# Substitutions in a nanobody against the YcgR PilZ domain

A lone tryptophan marks the site examined here, a surface made mostly of strands on the PilZ domain of the *Escherichia coli* flagellar brake protein YcgR.

Target sequence: QRRRYFRISAPLHPPYFCQTKLADNSTLRFRLYDLSLGGMGALLETAKPAELQEGMRFAQIEVNMGQWGVFHFDAQLISISERKVIDGKNETITTPRLSFRFLNVSPTVERQLQRIIFS

Starting nanobody sequence: QLQLVESGGGLVQAGGSLRLSCTASGFTYAMGWFRQGPGKEREFVASISVRFGTTYYADSVKGRFTISRDNAKNTLYLQMNSLKSEDTAVYYCAAIPPGGGYYPGDPDSYNYWGKGTRVTVSS

Here is the predicted structure of the unmutated complex.
Amino acid sequence: QRRRYFRISAPLHPPYFCQTKLADNSTLRFRLYDLSLGGMGALLETAKPAELQEGMRFAQIEVNMGQWGVFHFDAQLISISERKVIDGKNETITTPRLSFRFLNVSPTVERQLQRIIFS
Amino acid sequence: QLQLVESGGGLVQAGGSLRLSCTASGFTYAMGWFRQGPGKEREFVASISVRFGTTYYADSVKGRFTISRDNAKNTLYLQMNSLKSEDTAVYYCAAIPPGGGYYPGDPDSYNYWGKGTRVTVSS
Repeated sequence: QRRRYFRISAPLHPPYFCQTKLADNSTLRFRLYDLSLGGMGALLETAKPAELQEGMRFAQIEVNMGQWGVFHFDAQLISISERKVIDGKNETITTPRLSFRFLNVSPTVERQLQRIIFS
Repeated sequence: QLQLVESGGGLVQAGGSLRLSCTASGFTYAMGWFRQGPGKEREFVASISVRFGTTYYADSVKGRFTISRDNAKNTLYLQMNSLKSEDTAVYYCAAIPPGGGYYPGDPDSYNYWGKGTRVTVSS
């Protein structure tokens, strides 16, 4: 099923960072890649933790969007994909890409997201 | 309703130190300290996010003040070192409830405020 949400790319410099808790209470950090009213894409800058699986739900992911403020989202991890890129030393590295669907977005947060996306 | 109770204010000589405390009665996204000196507008001092401990400081206090939180006691602290007469003010604890996006340094993002604790720095 195709999503109907318009998406915008997050800035590369400086990046916007996200944080959430895993089941063992450790912190998972990732970089925001893109944003829509219904979800977000992110890049994991570390190796994928073994316990991270599609379908998992995360409460109150903290997303720091610089000049747009700090947000917290409940979200479900919909997919994990791998991007292979060639670095400056001609080595292939894998960058996990996470796709999240937002859960329970309040009208207040929806209006704030609209300002960010369509401004 | 979220309640914020400050303590720790008092009279201290310039160059001295003081630690302020603020106990919150419930969950918040972030907490912060603001201050208002005589005849001045309320200004941002420092804030900390609750889940991840991300801190922000006004330039005027960087290197002298340290904000921290004790999760078990739901208590916010402000350690104030190298105090100056310009630091004389009523210090207010403030909190951002769960809800929407916010700006840590903007007083309009904070919905709950304590009654304040007075700090006087004598020269």

All structures and effects below came from computed predictions of the interface, not from measurement. Each round altered the reference, meaning the best design so far. Numbering is sequential along each chain, and residues are the binder's unless assigned to the target.

## Round 1: p.Tyr102Val

Tyr102 formed a backbone-to-backbone hydrogen bond with target Val70 and lay against target Val70 and His72. For binding, p.Tyr102Val was predicted to be severely detrimental. No reliable pose emerged, suggesting that the backbone pairing needed support that valine could not give.

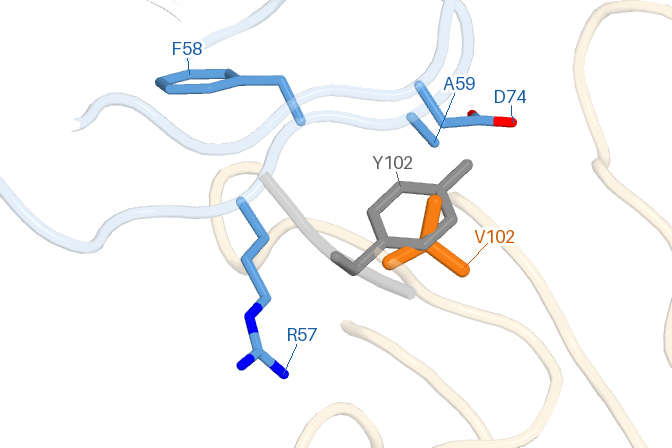
The p.Tyr102Val site with the old binder superimposed, showing the old side chain in gray, the new in orange, and target Arg57, Phe58, Ala59 and Asp74 in blue. Each close-up shows one of several predicted models, with close polar atoms joined by dashes; the text follows the consensus of the predictions, so the two can differ.

## Round 2: p.Phe52Val

Phe52 covered target Gln19, Thr20, Lys21, Thr27 and Glu62. Modelling of p.Phe52Val indicated improved binding, and the variant became the reference.

Valine touched only target Gln19 and Glu62. Tyr29 and Arg51 lost hydrogen bonds to target Gln60, although Arg51 now rested against it. Thr54 gained a hydrogen bond to target Glu62, and Tyr103 one to the backbone of target Gln67. The smaller side chain probably let its neighbours settle onto this polar surface.

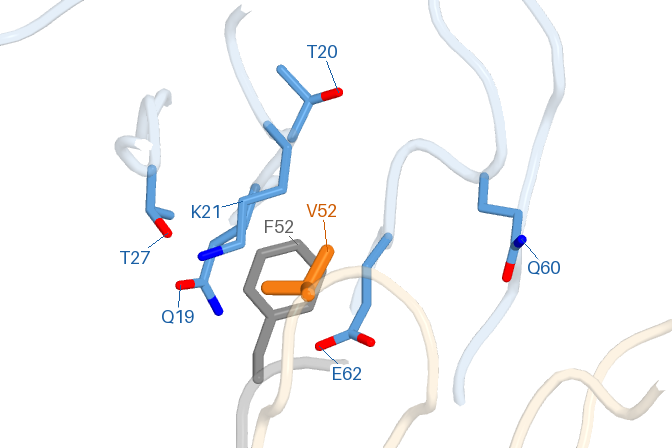
The p.Phe52Val site with target Gln19, Thr20, Lys21, Thr27 and Glu62.

## Round 3: p.Gly100Ile

Gly100 grazed target Val70, Phe71, Thr108, Val109 and Gln112. As I read the prediction, p.Gly100Ile was a loss for binding. Isoleucine leaned on target Thr108, while hydrogen bonds from Tyr56 to target Asn64 and from Tyr103 to the target Trp68 backbone disappeared. In this background, added bulk may have nudged the binder aside.

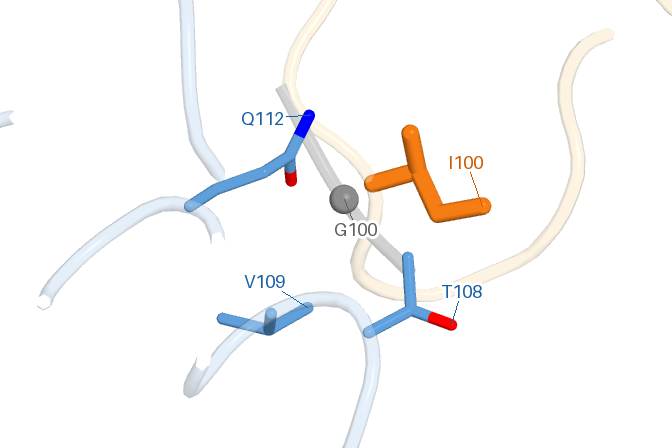
The p.Gly100Ile site with target Thr108, Val109 and Gln112.

## Round 4: p.Gly100Ser

Serine replaced the same glycine, which skimmed the target helix. The p.Gly100Ser variant was expected to bind slightly worse. Serine made only glancing contact; the Gly99 backbone gained a hydrogen bond to target Ser106, and Thr54 lost one to target Gln19. A small side chain perhaps disturbed the loop less.

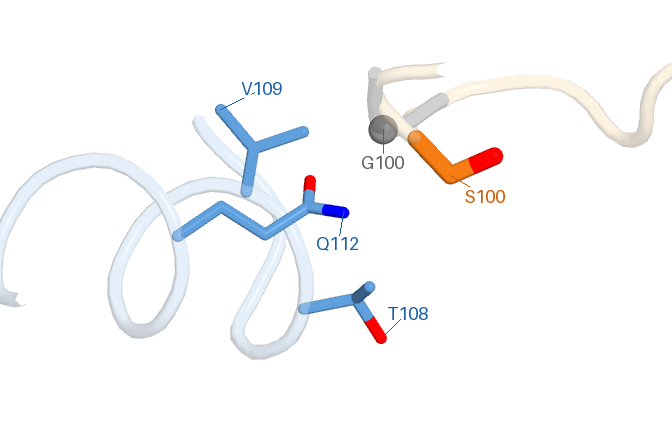
The p.Gly100Ser site with target Thr108, Val109 and Gln112.

## Round 5: p.Arg51Leu and p.Val52Phe

Arg51 lay against target Lys21 and Gln60, and Val52 against target Gln19 and Glu62. By prediction, p.Arg51Leu with p.Val52Phe left the nanobody binding far less tightly. It had no dependable pose. The restored ring may have crowded the surface, but this round could not separate the substitutions.

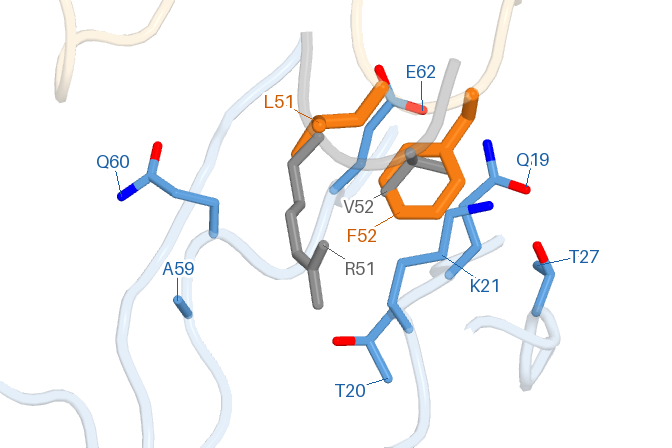
The p.Arg51Leu and p.Val52Phe sites with target Gln19, Lys21, Gln60 and Glu62.

## Round 6: p.Thr54Phe and p.Tyr56Ile

Thr54 hydrogen-bonded to target Gln19 and Glu62, and Tyr56 to target Asn64. When the binder took on p.Thr54Phe and p.Tyr56Ile, its predicted engagement was greatly impaired. Its placement became uncertain. Removing both hydroxyls plausibly left polar partners unsatisfied, although neither substitution was tested alone.

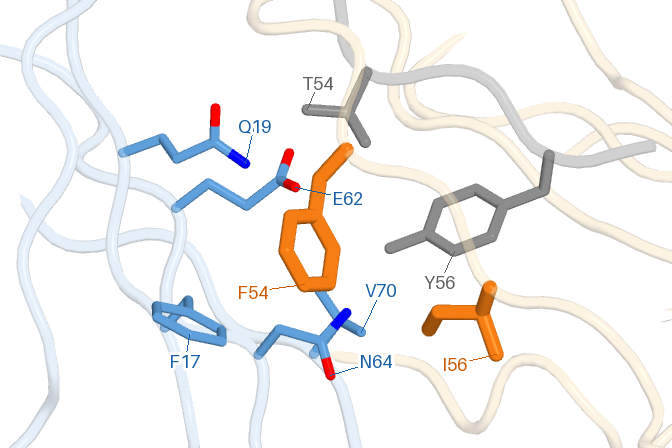
The p.Thr54Phe and p.Tyr56Ile sites with target Gln19, Glu62 and Asn64.

## Round 7: p.Arg51Leu

Arg51, which contacted target Lys21 and Gln60, was now changed alone. For binding, p.Arg51Leu was computed to be roughly neutral, and the reference stood. Leucine kept both contacts, suggesting that arginine's aliphatic stem mattered more than its charge, and that Round 5 reflected Phe52 or the combination. The hydrogen bonds lost in Round 3 vanished here too, so their loss alone could not explain that result.

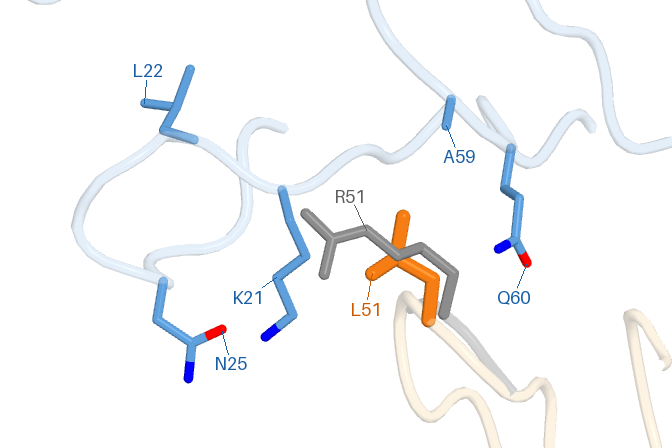
The p.Arg51Leu site with target Lys21, Ala59 and Gln60.

## Round 8: p.Tyr102Leu

Leucine replaced the tyrosine resting on target Val70 and His72. Modelling of p.Tyr102Leu indicated severely impaired binding. No trustworthy pose was found, so hydrophobicity alone seemed unable to replace the flat ring.

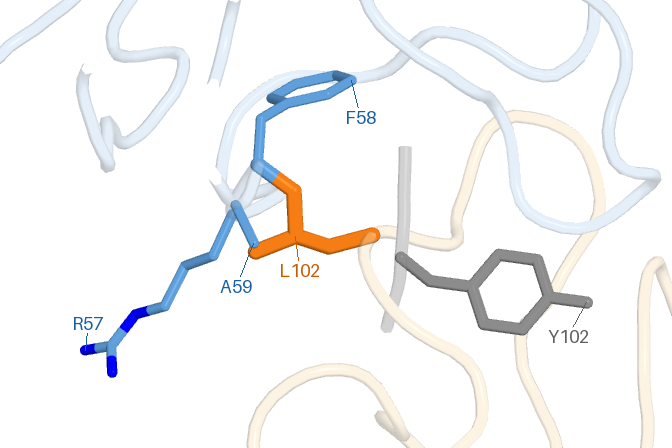
The p.Tyr102Leu site, old binder superimposed, with target Arg57, Phe58 and Ala59.

## Round 9: p.Gly100Phe

Gly100 only brushed the target's helix and neighbouring strand. On my reading of the model, p.Gly100Phe was a loss for binding. Like isoleucine, phenylalanine met target Thr108, while the hydrogen bonds to target Asn64 and Trp68 disappeared. This reference apparently accommodated bulk here poorly.

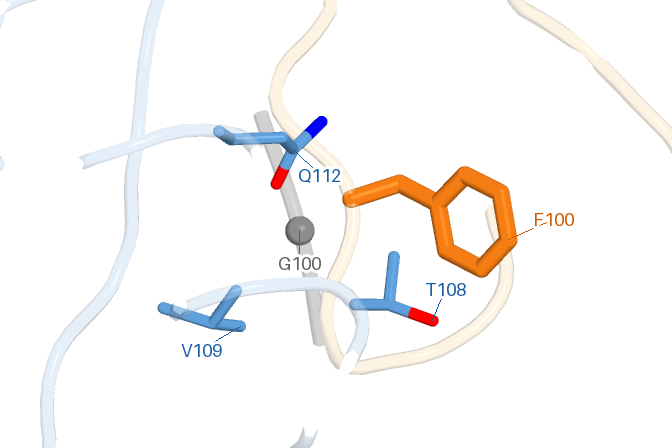
The p.Gly100Phe site with target Thr108, Val109 and Gln112.

## Round 10: p.Tyr102Ala

Tyr102, in contact with target Val70 and His72, had its side chain trimmed to a methyl group. The p.Tyr102Ala variant was predicted to bind far worse. It could not be placed reliably, strengthening the inference that the tyrosine side chain helped hold the backbones together.

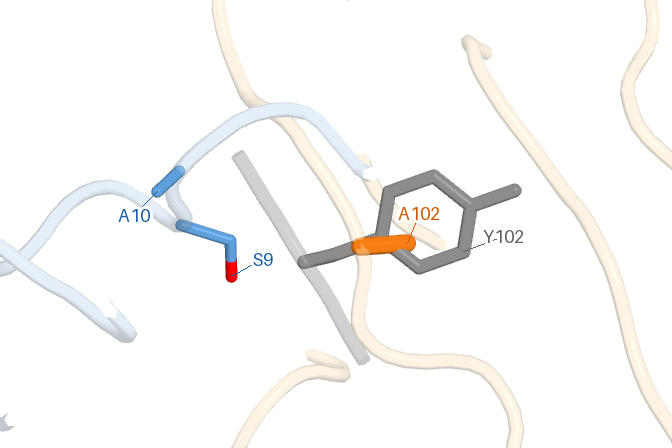
The p.Tyr102Ala site, old binder superimposed, with target Ser9 and Ala10.

## Round 11: p.Tyr103Met

Tyr103 lay across target Gln67, Trp68 and Gly69, hydrogen-bonding to the backbone of the first two. In the prediction, p.Tyr103Met left the nanobody binding more tightly, and it was carried forward. Methionine kept only the contact with target Gly69. The contacts did not explain the gain, although a flexible chain may have fitted more easily than a rigid ring.

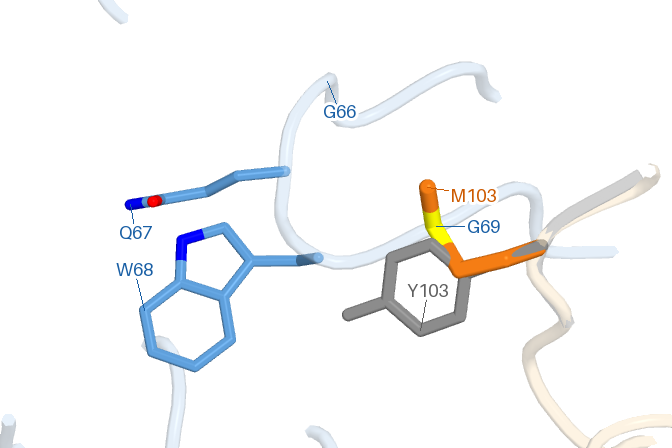
The p.Tyr103Met site with target Gly66, Gln67, Trp68 and Gly69.

## Round 12: p.Ser49Thr and p.Gly100Ile

Ser49 hydrogen-bonded to target Glu62, while Gly100 grazed target Val70, Val109 and Gln112. Once the binder carried p.Ser49Thr and p.Gly100Ile, its modelled engagement was impaired. Thr49 kept the bond and pressed against target Glu62 and His72, Ile100 reached target Thr108, and Tyr56 lost its bond to target Asn64. The result resembled Round 3, leaving threonine's own effect unresolved.

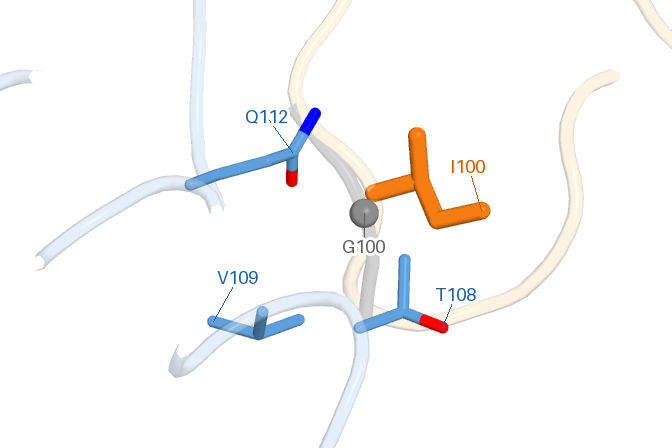
The p.Gly100Ile site with target Thr108, Val109 and Gln112.

## Round 13: p.Val52Phe

Val52 sat against target Gln19 and Glu62. For binding, p.Val52Phe was predicted to be strongly detrimental. The ring again spread onto target Thr20, Lys21 and Thr27, and the hydrogen bonds to target Gln60 returned. However, Arg51 lost its packing against target Lys21 and Gln60, and Met103 left target Gly69. Extra local contact seemed to compromise the wider fit.

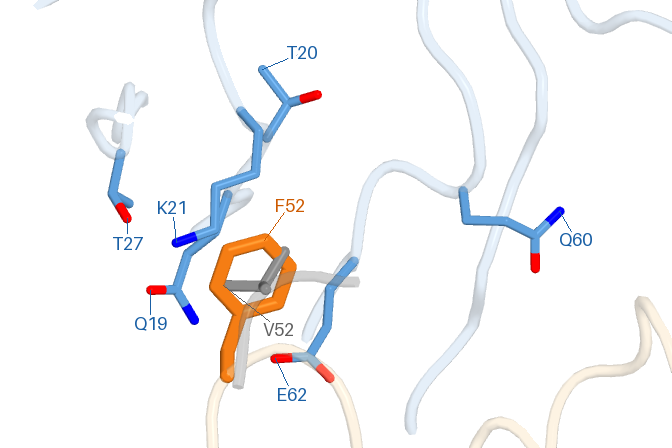
The p.Val52Phe site with target Gln19, Thr20, Lys21, Thr27 and Glu62.

## Round 14: p.Tyr29Ser and p.Gly100Ile

Tyr29 rested on target Gln60 and His72, and Gly100 skimmed target Val70, Val109 and Gln112. As I saw the prediction, p.Tyr29Ser with p.Gly100Ile was a gain for binding, and both entered the reference.

Ser29 retained contact with target His72, and Ile100 met target Thr108. Since isoleucine had been unfavourable earlier, shrinking residue 29 may have made room for it or simply outweighed its cost. Serine was never tested alone.

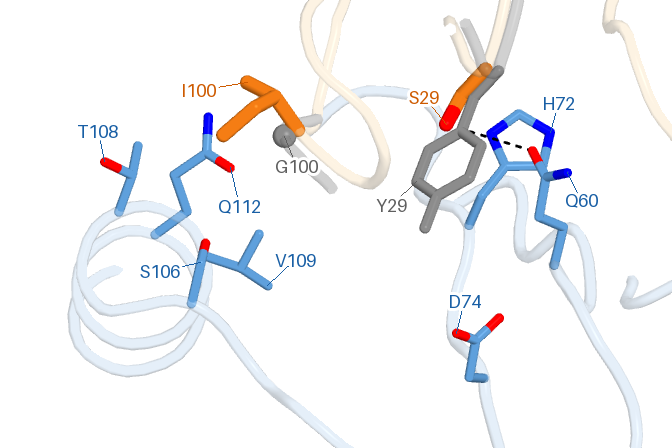
The p.Tyr29Ser and p.Gly100Ile sites with target Gln60, His72, Thr108 and Gln112.

## Round 15: p.Ser49Asn and p.Gly101Gln

Ser49 hydrogen-bonded to target Glu62, and the Gly101 backbone to target Gln112. The variant with p.Ser49Asn and p.Gly101Gln was expected to bind far worse. No convincing pose remained. Either larger side chain could have disrupted a close polar contact.

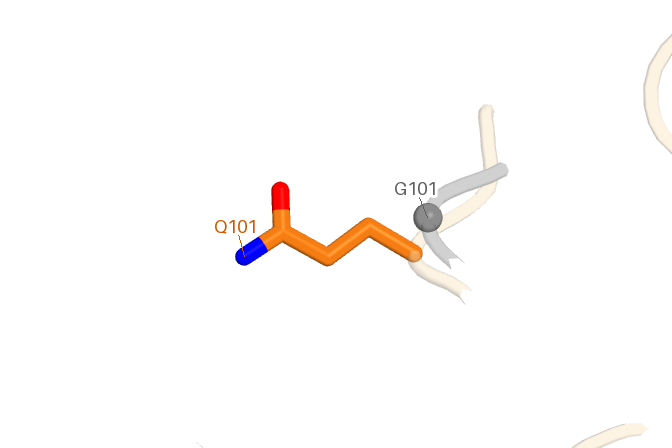
The p.Gly101Gln site with the old binder superimposed.

## Round 16: p.Arg51Ser

Arg51 still lay along target Lys21 and Gln60. By computation, p.Arg51Ser left the nanobody binding much less tightly. Serine touched target Gln60 and hydrogen-bonded to its backbone but missed target Lys21, and Ile100 parted from target Thr108. Given the tolerance for leucine, serine probably lacked sufficient aliphatic reach.

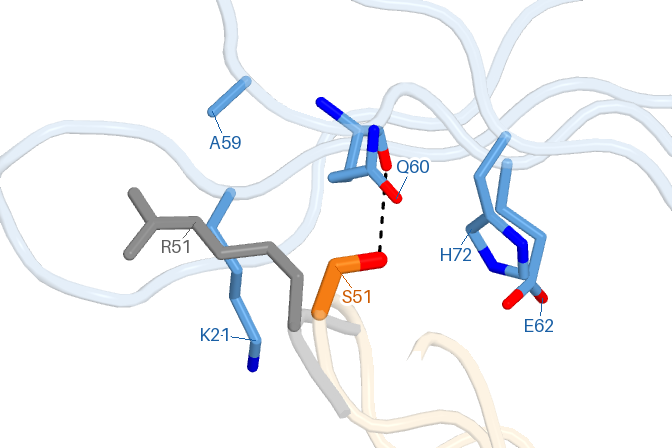
The p.Arg51Ser site with target Lys21, Ala59 and Gln60.

## Round 17: p.Ser109Asp

Ser109 had no consistent contact with the target. When the binder took on p.Ser109Asp, its predicted engagement was essentially preserved, and the reference stayed unchanged. Aspartate also found no lasting partner, so its charge presumably lay outside the interface.

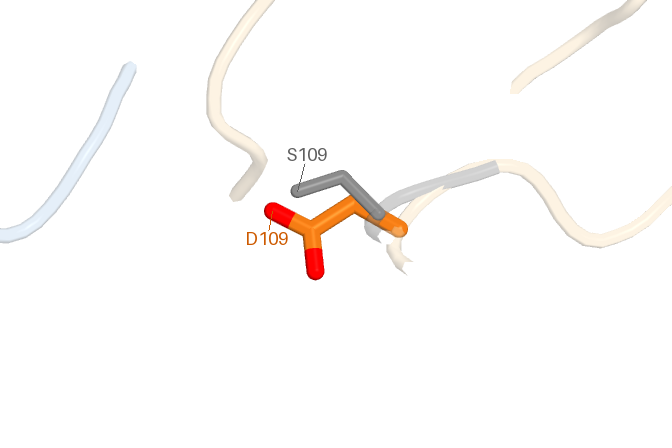
The p.Ser109Asp site on the binder.

## Round 18: p.Val52Leu

Val52, touching target Gln19 and Glu62, was enlarged by one carbon. For binding, p.Val52Leu was computed to be highly detrimental. Leucine additionally reached target Lys21 and Thr27, Arg51 hydrogen-bonded to the target Ala59 backbone, and Tyr102 met target His72. Yet Ser29, Arg51 and Ile100 lost their packing against target His72, Gln60 and Thr108, respectively. As with phenylalanine, bulk here apparently unseated other contacts.

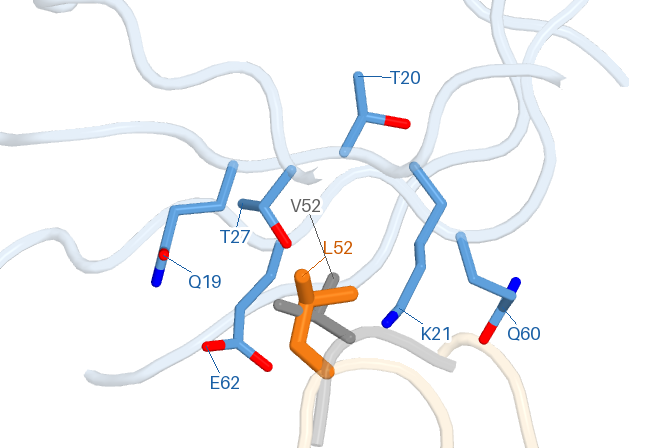
The p.Val52Leu site with target Gln19, Lys21, Thr27 and Glu62.

## What the target wants from a binder

The best design was the Round 14 variant, carrying p.Tyr29Ser, p.Phe52Val, p.Gly100Ile and p.Tyr103Met. It was predicted to bind far better than the start, with a confidently modelled interface.

Final sequence: QLQLVESGGGLVQAGGSLRLSCTASGFTSAMGWFRQGPGKEREFVASISVRVGTTYYADSVKGRFTISRDNAKNTLYLQMNSLKSEDTAVYYCAAIPPGIGYMPGDPDSYNYWGKGTRVTVSS

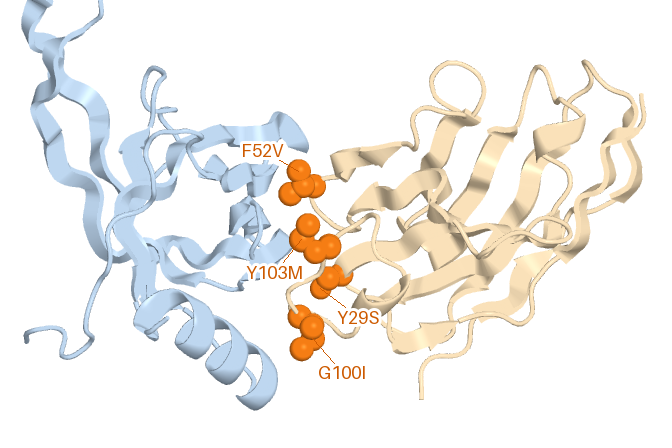
The whole final complex, with the target pale blue, the binder pale orange and side chains differing from the start as orange spheres.

The predictions favoured tyrosine at 102, its backbone paired with target Val70. Around it, Gly101 bonded to target Gln112, Pro104 rested on target Val70, and methionine was preferred at 103, against target Gly69.

On the polar patch around target Gln19 and Glu62, they favoured compact valine at 52, flanked by the small hydroxyl residues Ser49 and Thr54, although those two were changed only in paired substitutions. Position 51 appeared to need the aliphatic length of arginine or leucine to span target Lys21 and Gln60. Isoleucine at 100 was favoured only alongside serine at 29.

The predictions argued against aliphatic replacements at 102, leucine or phenylalanine at 52, serine at 51, and bulk at 100 while Tyr29 remained. Overall, they seemed to reward a good fit across the whole site above extra contact at any single position.